# Mutating an antibody Fv against an archaeal HEPN domain

The target is a HEPN domain-containing protein from Archaea.

Target sequence: MEQARVWVDEAKETLEAGAYRSGLMAVYMGYFHAARAVLFRDGLREKSHICIELYLEDYVRRGRLEEEWTLLFHRLRSARHIDQYSFGAPPTEDEVEYAIGHAEVFINRIERLLRETEDERK

Starting Fv, numbered sequentially along each chain: VH: QVQLVQSGAEVKKPGSSVKVSCKASGYTFTSYYINWVRQAPGQGLEWMGRVYPKSGSTDYAEKFKKRVTITADKSTSTAYMELSSLRSEDTAVYYCARTRKIMPGFDYWGQGTLVTVSS VL: EIVLTQSPDFQSVTPKEKVTITCSANSALVEVYWYQQKPDQSPKLWVHGTSKLASGVPSRFSGSGSGTDFTLTINSLEAEDAATYYCHHDLLLPSTFGGGTKVEIK

Co-folded model of the target and the binder:
């Protein structure tokens, strides 16, 4: 979780500098590391962005996480992929600001999820 | 400037079909969803479905799933909504609306197309 | 499917008074969106992400809420604010709208 916040802080700095593509990539890494922390807590090592997303969907199916978070993760992953490998439109300042704000909320939500489900692992 | 310009008003008989167009300009058409929303006279907004023009992938509201077809023509930057088996209850203004790549919410709307279904 | 219930359906309010519009969901949502619609016009995105005002929206508007309960507030009603307001969710499918709240100047 600490690394996820570092990436969100990086995203805020790149946004302030007007580097919107870099800001989007940094905020996505914040999401990615927050999501991956759930897998690490559950004893899994996974590097695939798609597989991490699918793992969170299991928490959604169990009613432990709001489905909207996985849908936003998917949007950010898809937008990051287009920016990196294609000629799609760059993200706007408003889009990067939206993503940063929701990354902070997502990180806090994941921390709560980890606390709420801690006893279930025993 | 982002614009969504819809086709003109139509008068239809029950049992027929209508196809409304939505021409997009001022942005990368293939990178944003186009949604279709209708509003019956004096009533609220009702989401019908959407298309992602890059892939042609669609999602439909269950209420309309058997009667609506939403498509996109990438070469003309135009989305279409076709509603079949029209009834008088389908009399409404039909809007197209864009969803941005990351941020949800419908940030740009067409001007609306009045479809009147009367016997 | 998420059902959004707006309250009230209609308000007639004295100018400069506070307007409060509620939107209740039948299950928890991350965020909602608000639209303003004037007669014979398309809806306009007014508030996104529950609380962020769209460009050009006066600061007398505010959005708040979490979980199942969301609010749009006009702190001091102006004549130009007379319109119908809709709440909306768009991260989940199907995307659905509230029934609308019509605001009039008394």
């Amino acid at each position: 979780m600490e690394q996820a916040r570092v990436w969100v802080d990086e995203a805020k700095e790149t946004l302030e500098a007007g580097a919107y593509r870099s800001g989007l990539m940094a905020v996505y890494m914040g999401y990615f590391h927050a999501a991956r922390a759930v897998l690490f807590r559950d004893g899994l090592r996974e590097k695939s962005h798609i597989c991490i997303e699918l793992y969170l969907e299991d928490y959604v199916r169990r009613g432990r996480l709001e489905e909207e978070w996985t849908l936003l993760f998917h949007r950010l992953r898809s937008a990051r992929h287009i920016d990196q490998y294609s000629f799609g439109a760059p993200p706007t300042e408003d889009e990067v600001e939206y993503a940063i704000g929701h990354a902070e909320v997502f990180i806090n939500r994941i921390e709560r999820l980890l606390r709420e489900t801690e006893d279930e692992r025993k | 400037q982002v614009q969504l310009v819809q086709s003109g008003a139509e008068v239809k008989k029950p049992g027929s079909s209508v196809k409304v167009s939505c021409k997009a300009s001022g942005y990368t058409f293939t990178s944003y969803y186009i949604n279709w929303v209708r509003q019956a006279p004096g009533q609220g907004l009702e989401w019908m479905g959407r298309v992602y023009p890059k892939s042609g992938s669609t999602d439909y509201a269950e209420k309309f799933k058997k009667r609506v077809t939403i498509t996109a023509d990438k070469s003309t930057s135009t989305a279409y909504m076709e509603l079949s088996s029209l009834r008088s209850e389908d009399t409404a203004v039909y809007y197209c609306a864009r969803t941005r790549k990351i941020m949800p919410g419908f940030d740009y709307w067409g001007q609306g197309t009045l479809v009147t279904v009367s016997s | 499917e998420i059902v959004l219930t707006q309250s009230p359906d209609f308000q007639s309010v004295t100018p400069k008074e506070k307007v409060t519009i509620t939107c209740s969901a039948n299950s928890a949502l991350v965020e909602v969106y608000w639209y303003q619609q004037k007669p014979d016009q398309s809806p306009k995105l007014w508030v996104h992400g529950t609380s962020k005002l769209a460009s050009g929206v006066p600061s007398r508007f505010s959005g708040s809420g979490s979980g199942t309960d969301f609010t749009l507030t006009i702190n001091s009603l102006e004549a130009e604010d007379a319109a119908t307001y809709y709440c909306h969710h768009d991260l989940l499918l199907p995307s659905t709208f509230g029934g609308g709240t019509k605001v009039e100047i008394k």

All structures and changes in binding described here are computed, not measured.

## Trial 1: Heavy-chain Met103 to Pro, light-chain Val30 to Leu

Heavy-chain Met103, in CDR-H3, lies against target Asp94, Glu95 and Tyr98. Light-chain Val30, in CDR-L1, touches target Glu68 and Trp69, with a backbone hydrogen bond to Glu68.

With Pro and Leu in their places, predicted binding goes down sharply, and the starting design remains the baseline. The variant has no reliable pose, and this trial alone cannot assign blame.

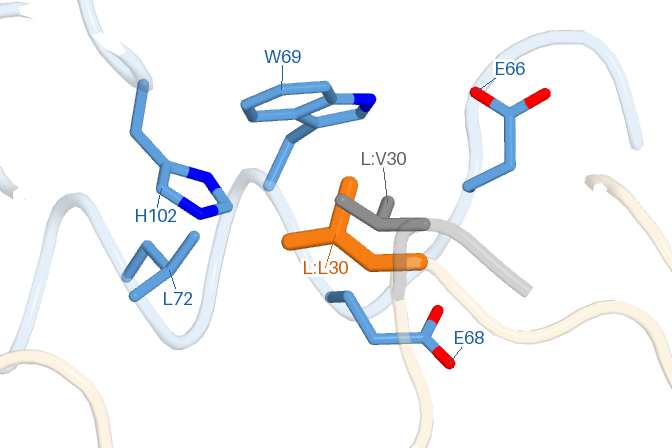
Light-chain Val30 (gray) to Leu (orange), with target Glu68, Trp69 and their neighbours in blue. Only one of the repeated predictions is pictured each time, with dashes for its possible hydrogen bonds; the text goes by what most predictions agree on, which may be fewer bonds.

## Trial 2: Heavy-chain Met103 to Pro

Now the proline comes alone, replacing the methionine that rests on target Asp94, Glu95 and Tyr98.

If tested, this variant should come out far behind the baseline. Again no convincing complex emerges, so proline is enough to explain the previous loss. It probably sacrifices methionine's reach along the target helix while also constraining the loop's backbone.

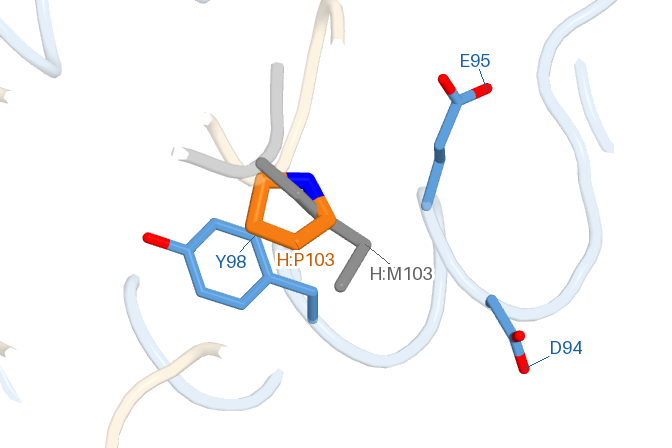
Heavy-chain Met103 to Pro, beside target Asp94, Glu95 and Tyr98.

## Trial 3: Heavy-chain Tyr52 to Arg

Heavy-chain Tyr52, in CDR-H2, only grazes target Ile82.

Where Arg replaces it, predicted affinity is preserved, and the baseline stands. The arginine finds no lasting partner, which suggests a peripheral position where neither ring nor charge contributes much.

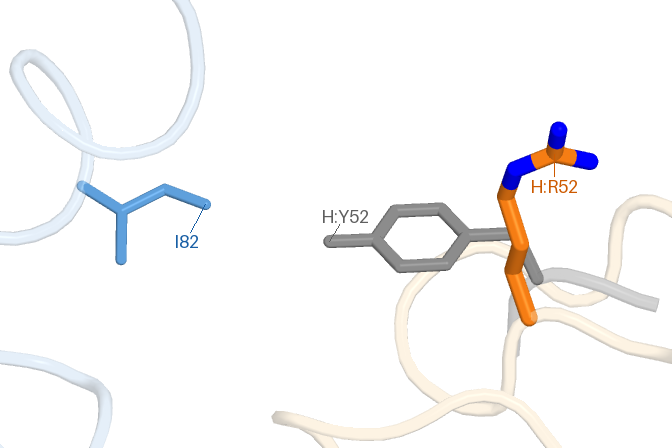
Heavy-chain Tyr52 to Arg, near target Ile82.

## Trial 4: Heavy-chain Lys101 to Gly and Pro104 to Leu

Both mutations fall in CDR-H3. Heavy-chain Lys101 brushes target Arg75, Ala79 and Glu95, while heavy-chain Pro104 sits against target Arg75 and Tyr98.

The variant's modelled grip loosens greatly, leaving no trustworthy pose. Adding a glycine and removing a proline could each make the loop floppier, but their effects are not separated here.

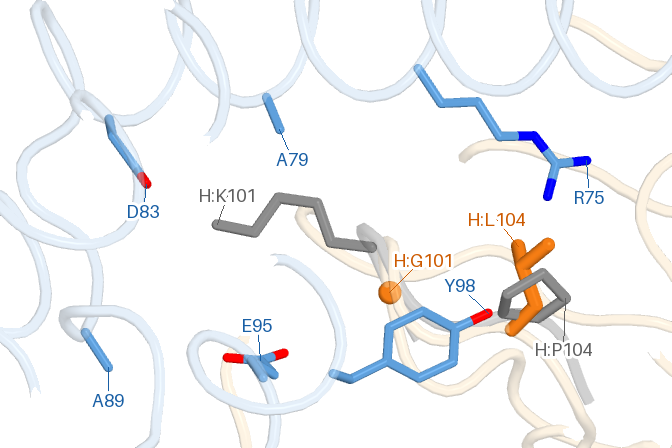
Heavy-chain Lys101 to Gly and Pro104 to Leu, with target residues including Arg75, Ala79, Glu95 and Tyr98.

## Trial 5: Heavy-chain Pro104 to Arg

This time only the proline against target Arg75 and Tyr98 changes.

Against the baseline, the Arg variant loses heavily on predicted affinity, and its placement is uncertain. Repulsion from target Arg75 may contribute. Since the variant carrying neutral leucine also fared badly, though, the simpler inference is that this spot needs proline's compact, rigid ring.

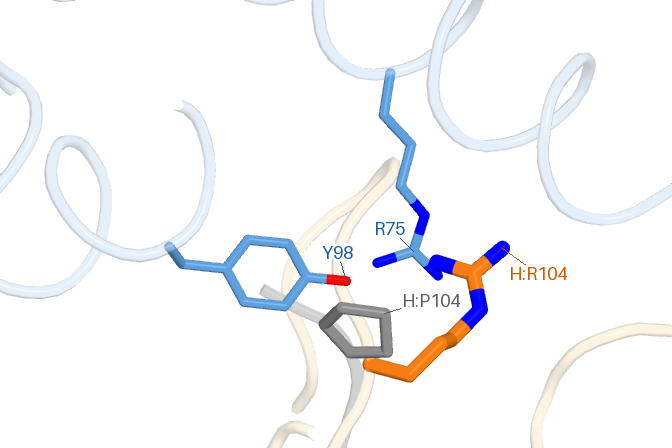
Heavy-chain Pro104 to Arg, laid onto the earlier design's pose beside target Arg75 and Tyr98.

## Trial 6: Light-chain Tyr33 to Leu

Light-chain Tyr33, in CDR-L1, makes glancing contact with target Tyr98.

With Leu here, computed binding stays put, and the mutation is not kept. The leucine has no persistent target contact. Heavy-chain Arg100 gains packing against target Glu95, but heavy-chain Pro104 leaves target Arg75, and light-chain Lys52 loses its salt bridges to target Asp94 and Glu97. Either these shifts offset each other or they matter little.

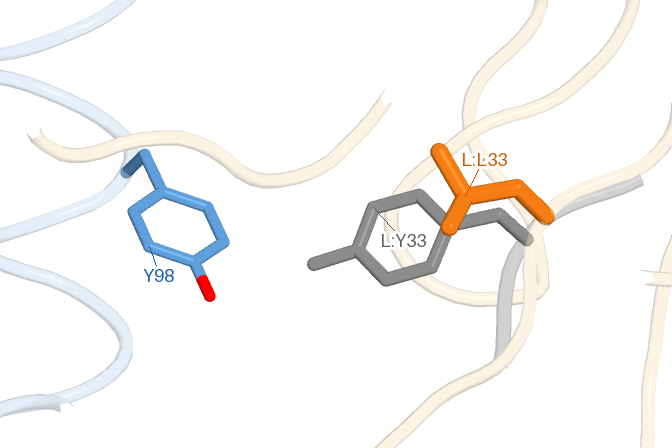
Light-chain Tyr33 to Leu, near target Tyr98.

## Trial 7: Light-chain Leu92 to Phe

Light-chain Leu92, in CDR-L3, leans on target Glu67 and Glu68.

Put to the test, the Phe variant is expected to finish far behind the baseline. There is no dependable pose to inspect, but a broad, flat ring may not fit where leucine lies along the glutamates.

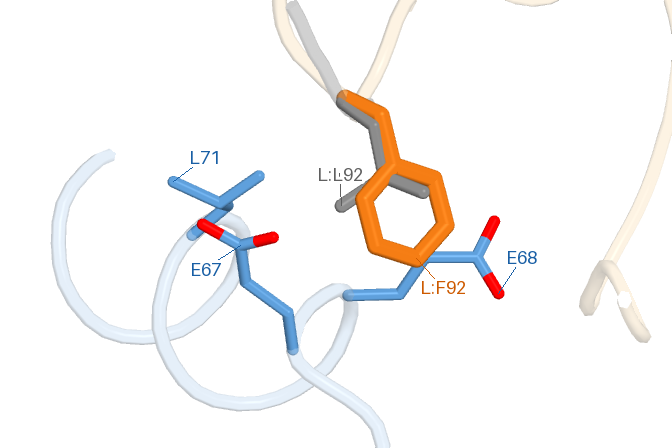
Light-chain Leu92 to Phe, with target Glu67, Glu68 and Leu71.

## Trial 8: Light-chain Val30 to Leu

This mutation returns without the proline of trial 1. The valine contacts target Glu68 and Trp69 and makes a backbone hydrogen bond to Glu68.

With Leu alone, predicted affinity climbs, and this design becomes the baseline. Leucine keeps the same partners, while heavy-chain Arg100 gains a backbone hydrogen bond to target Arg75 and heavy-chain Lys101 a salt bridge to target Asp83. The local contacts do not explain the gain, though the longer side chain may subtly reseat the Fv. Evidently the proline masked a useful mutation.

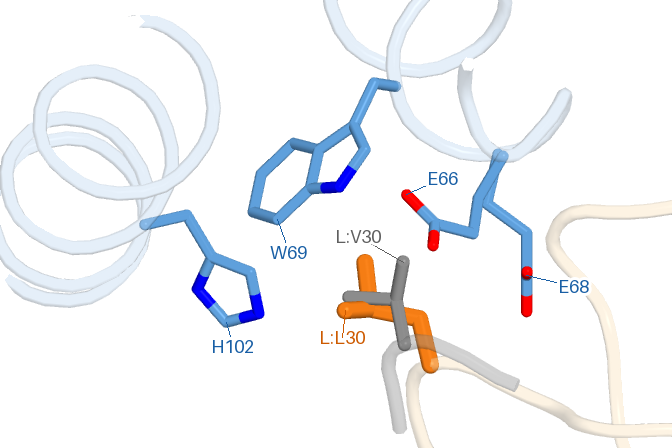
Light-chain Val30 to Leu, with target Glu66, Glu68, Trp69 and His102.

## Trial 9: Light-chain Leu91 to Phe

Light-chain Leu91, in CDR-L3, rests against target Glu68.

The Phe variant's predicted grip loosens, so Leu stays. The ring keeps that contact and also reaches target Leu72 and Tyr98, while heavy-chain Lys101 loses its salt bridge to target Asp83. Touching more residues need not mean fitting better, and the bulk may push the Fv out of position.

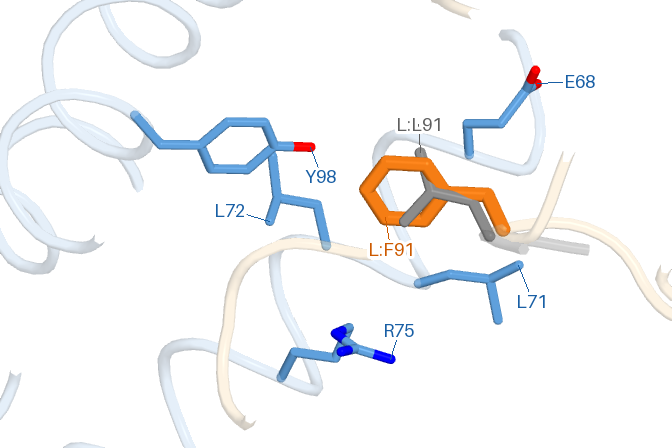
Light-chain Leu91 to Phe, among target Glu68, Leu71, Leu72, Arg75 and Tyr98.

## Trial 10: Heavy-chain Lys54 to Leu, light-chain Glu31 to His

Heavy-chain Lys54, in CDR-H2, has no stable target partner. Light-chain Glu31, in CDR-L1, hydrogen-bonds to target Tyr98 and His102 and lies against that tyrosine.

Against the baseline, the double mutant loses badly on predicted affinity and has no well-defined pose. Losing the carboxylate, a good hydrogen-bond acceptor, is the likelier cause, although neither mutation is tried alone.

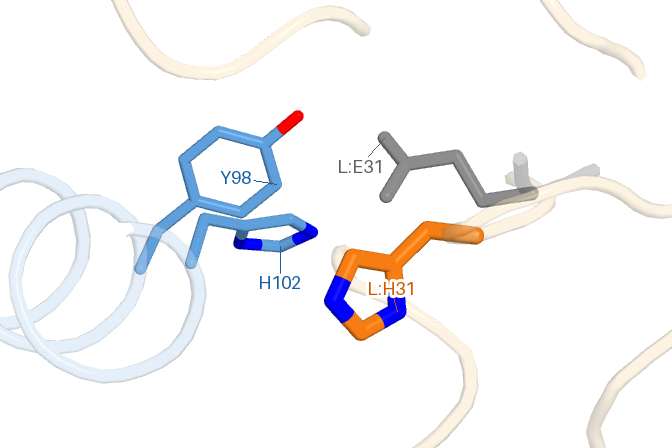
Light-chain Glu31 to His, beside target Tyr98 and His102.

## Trial 11: Heavy-chain Lys101 to Leu, light-chain Leu91 to Ile

In the baseline, heavy-chain Lys101 forms a salt bridge with target Asp83, a hydrogen bond to the backbone of target Ala89 and a backbone hydrogen bond to target Glu95. Light-chain Leu91 touches target Glu68.

With both mutations, predicted binding goes up, and the pair joins the baseline. Heavy-chain Leu101 trades lysine's contacts for packing against target Ser78 and Ala79 and a backbone hydrogen bond to Arg75. Light-chain Ile91 adds target Leu71 and Leu72. Elsewhere, heavy-chain Ser31 meets target Ile82 and heavy-chain Arg100 meets target Glu95, while heavy-chain Ile102 loses target Leu76, Tyr98 and its backbone hydrogen bond to Glu95.

Aliphatic side chains plausibly suit this helical face, with isoleucine reaching the target leucines without phenylalanine's bulk. Neither mutation can be credited separately.

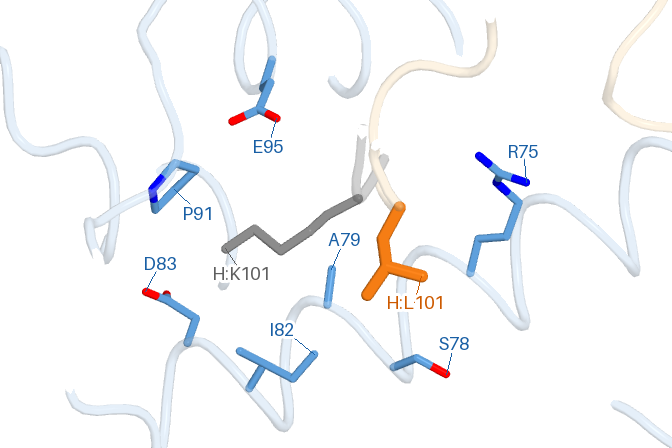
Heavy-chain Lys101 to Leu, with target residues including Arg75, Ser78, Ala79 and Asp83.

## Trial 12: Heavy-chain Ser31 to Gly

Heavy-chain Ser31, in CDR-H1, now sits against target Ile82.

If tested, the Gly variant should come out level with the baseline, which keeps Ser. Glycine only skims the isoleucine, so this contact seems to be worth little.

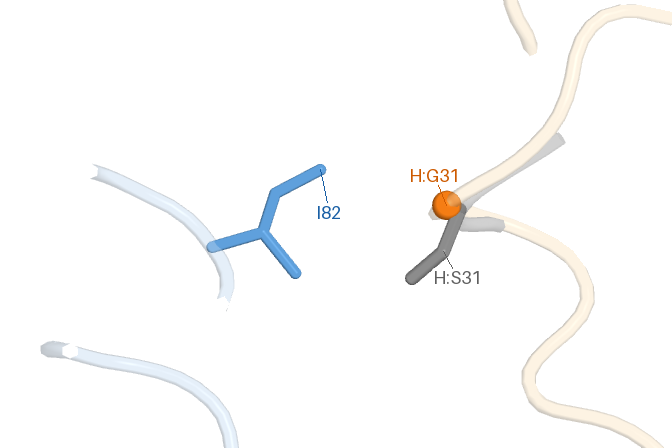
Heavy-chain Ser31 to Gly, near target Ile82.

## Trial 13: Heavy-chain Thr28 to Tyr and Met103 to Phe

Heavy-chain Thr28, in CDR-H1, just reaches Gly88 in a target loop. Heavy-chain Met103 still covers target Asp94, Glu95 and Tyr98.

Where both aromatics are introduced, modelled affinity slips, and neither is kept. The tyrosine settles against target Gly88 and Ala89, the phenylalanine retains methionine's partners, and heavy-chain Ser31 loses target Ile82. Flexible methionine may follow this surface better than either Phe or Pro, but the tyrosine could also be responsible.

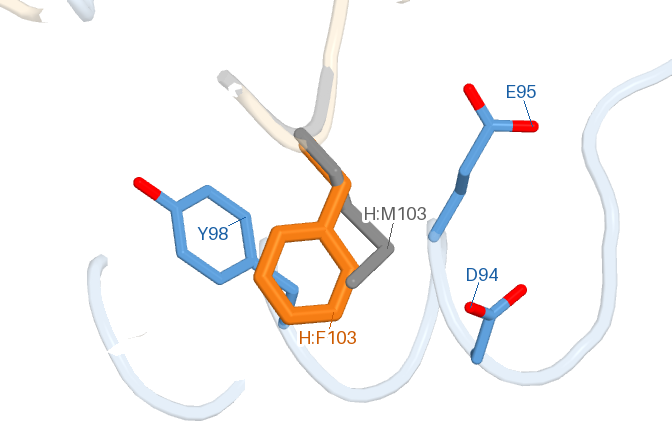
Heavy-chain Met103 to Phe, beside target Asp94, Glu95 and Tyr98.

## Trial 14: Heavy-chain Ile102 to Leu, light-chain Leu92 to Tyr

Heavy-chain Ile102, in CDR-H3, nestles against target Leu24, Ala79 and Glu95. Light-chain Leu92 contacts target Glu67 and Glu68.

Against the baseline, this variant loses by a wide margin on predicted affinity. Both positions keep their partners, with the new leucine adding target Leu76 and the tyrosine target Leu71, while heavy-chain Ser31 loses target Ile82. These contacts do not explain so large a drop. Trial 7 casts suspicion on an aromatic at light-chain position 92, without clearing the heavy-chain mutation.

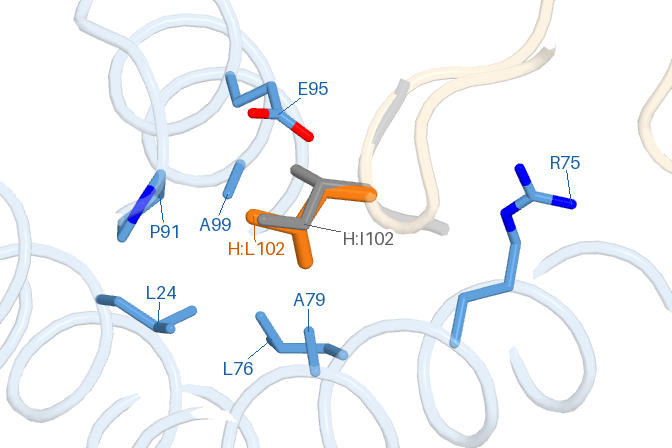
Heavy-chain Ile102 to Leu, with target residues including Leu24, Leu76, Ala79 and Glu95.

## The final design and what the predictions favor

The best design comes from trial 11 and carries light-chain Val30 to Leu, light-chain Leu91 to Ile and heavy-chain Lys101 to Leu. It is predicted to bind far better than the start, with moderate confidence in the modelled interface.

Final sequence: VH: QVQLVQSGAEVKKPGSSVKVSCKASGYTFTSYYINWVRQAPGQGLEWMGRVYPKSGSTDYAEKFKKRVTITADKSTSTAYMELSSLRSEDTAVYYCARTRLIMPGFDYWGQGTLVTVSS VL: EIVLTQSPDFQSVTPKEKVTITCSANSALLEVYWYQQKPDQSPKLWVHGTSKLASGVPSRFSGSGSGTDFTLTINSLEAEDAATYYCHHDILLPSTFGGGTKVEIK

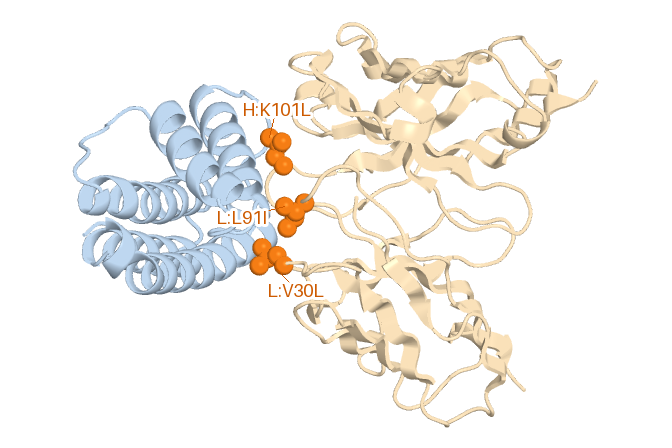
The final complex, with the target pale blue, the binder pale orange and the side chains that differ from the start as orange spheres.

The predictions favor mostly aliphatic side chains laid along the target's helices. In CDR-H3, that means heavy-chain Leu101 and Ile102 around target Ala79, flexible heavy-chain Met103 across target Asp94, Glu95 and Tyr98, and compact heavy-chain Pro104 against target Arg75 and Tyr98. Light-chain Leu30, Ile91 and Leu92 cover the surface around target Glu68.

The polar contacts that appear worth keeping are the backbone hydrogen bonds to target Glu68 and Arg75 and those from light-chain Glu31 to target Tyr98 and His102. Salt bridges look more expendable, and heavy-chain positions 31 and 52 and light-chain position 33 tolerate the substitutions tried. Heavy-chain Arg50 remains near the like charge of target Arg75, an untested possible liability.

The predictions disfavor Pro at heavy-chain 103, replacing heavy-chain Pro104, and aromatic rings at light-chain 91 or 92 and possibly heavy-chain 103. On this surface, they appear to reward close fit over added bulk.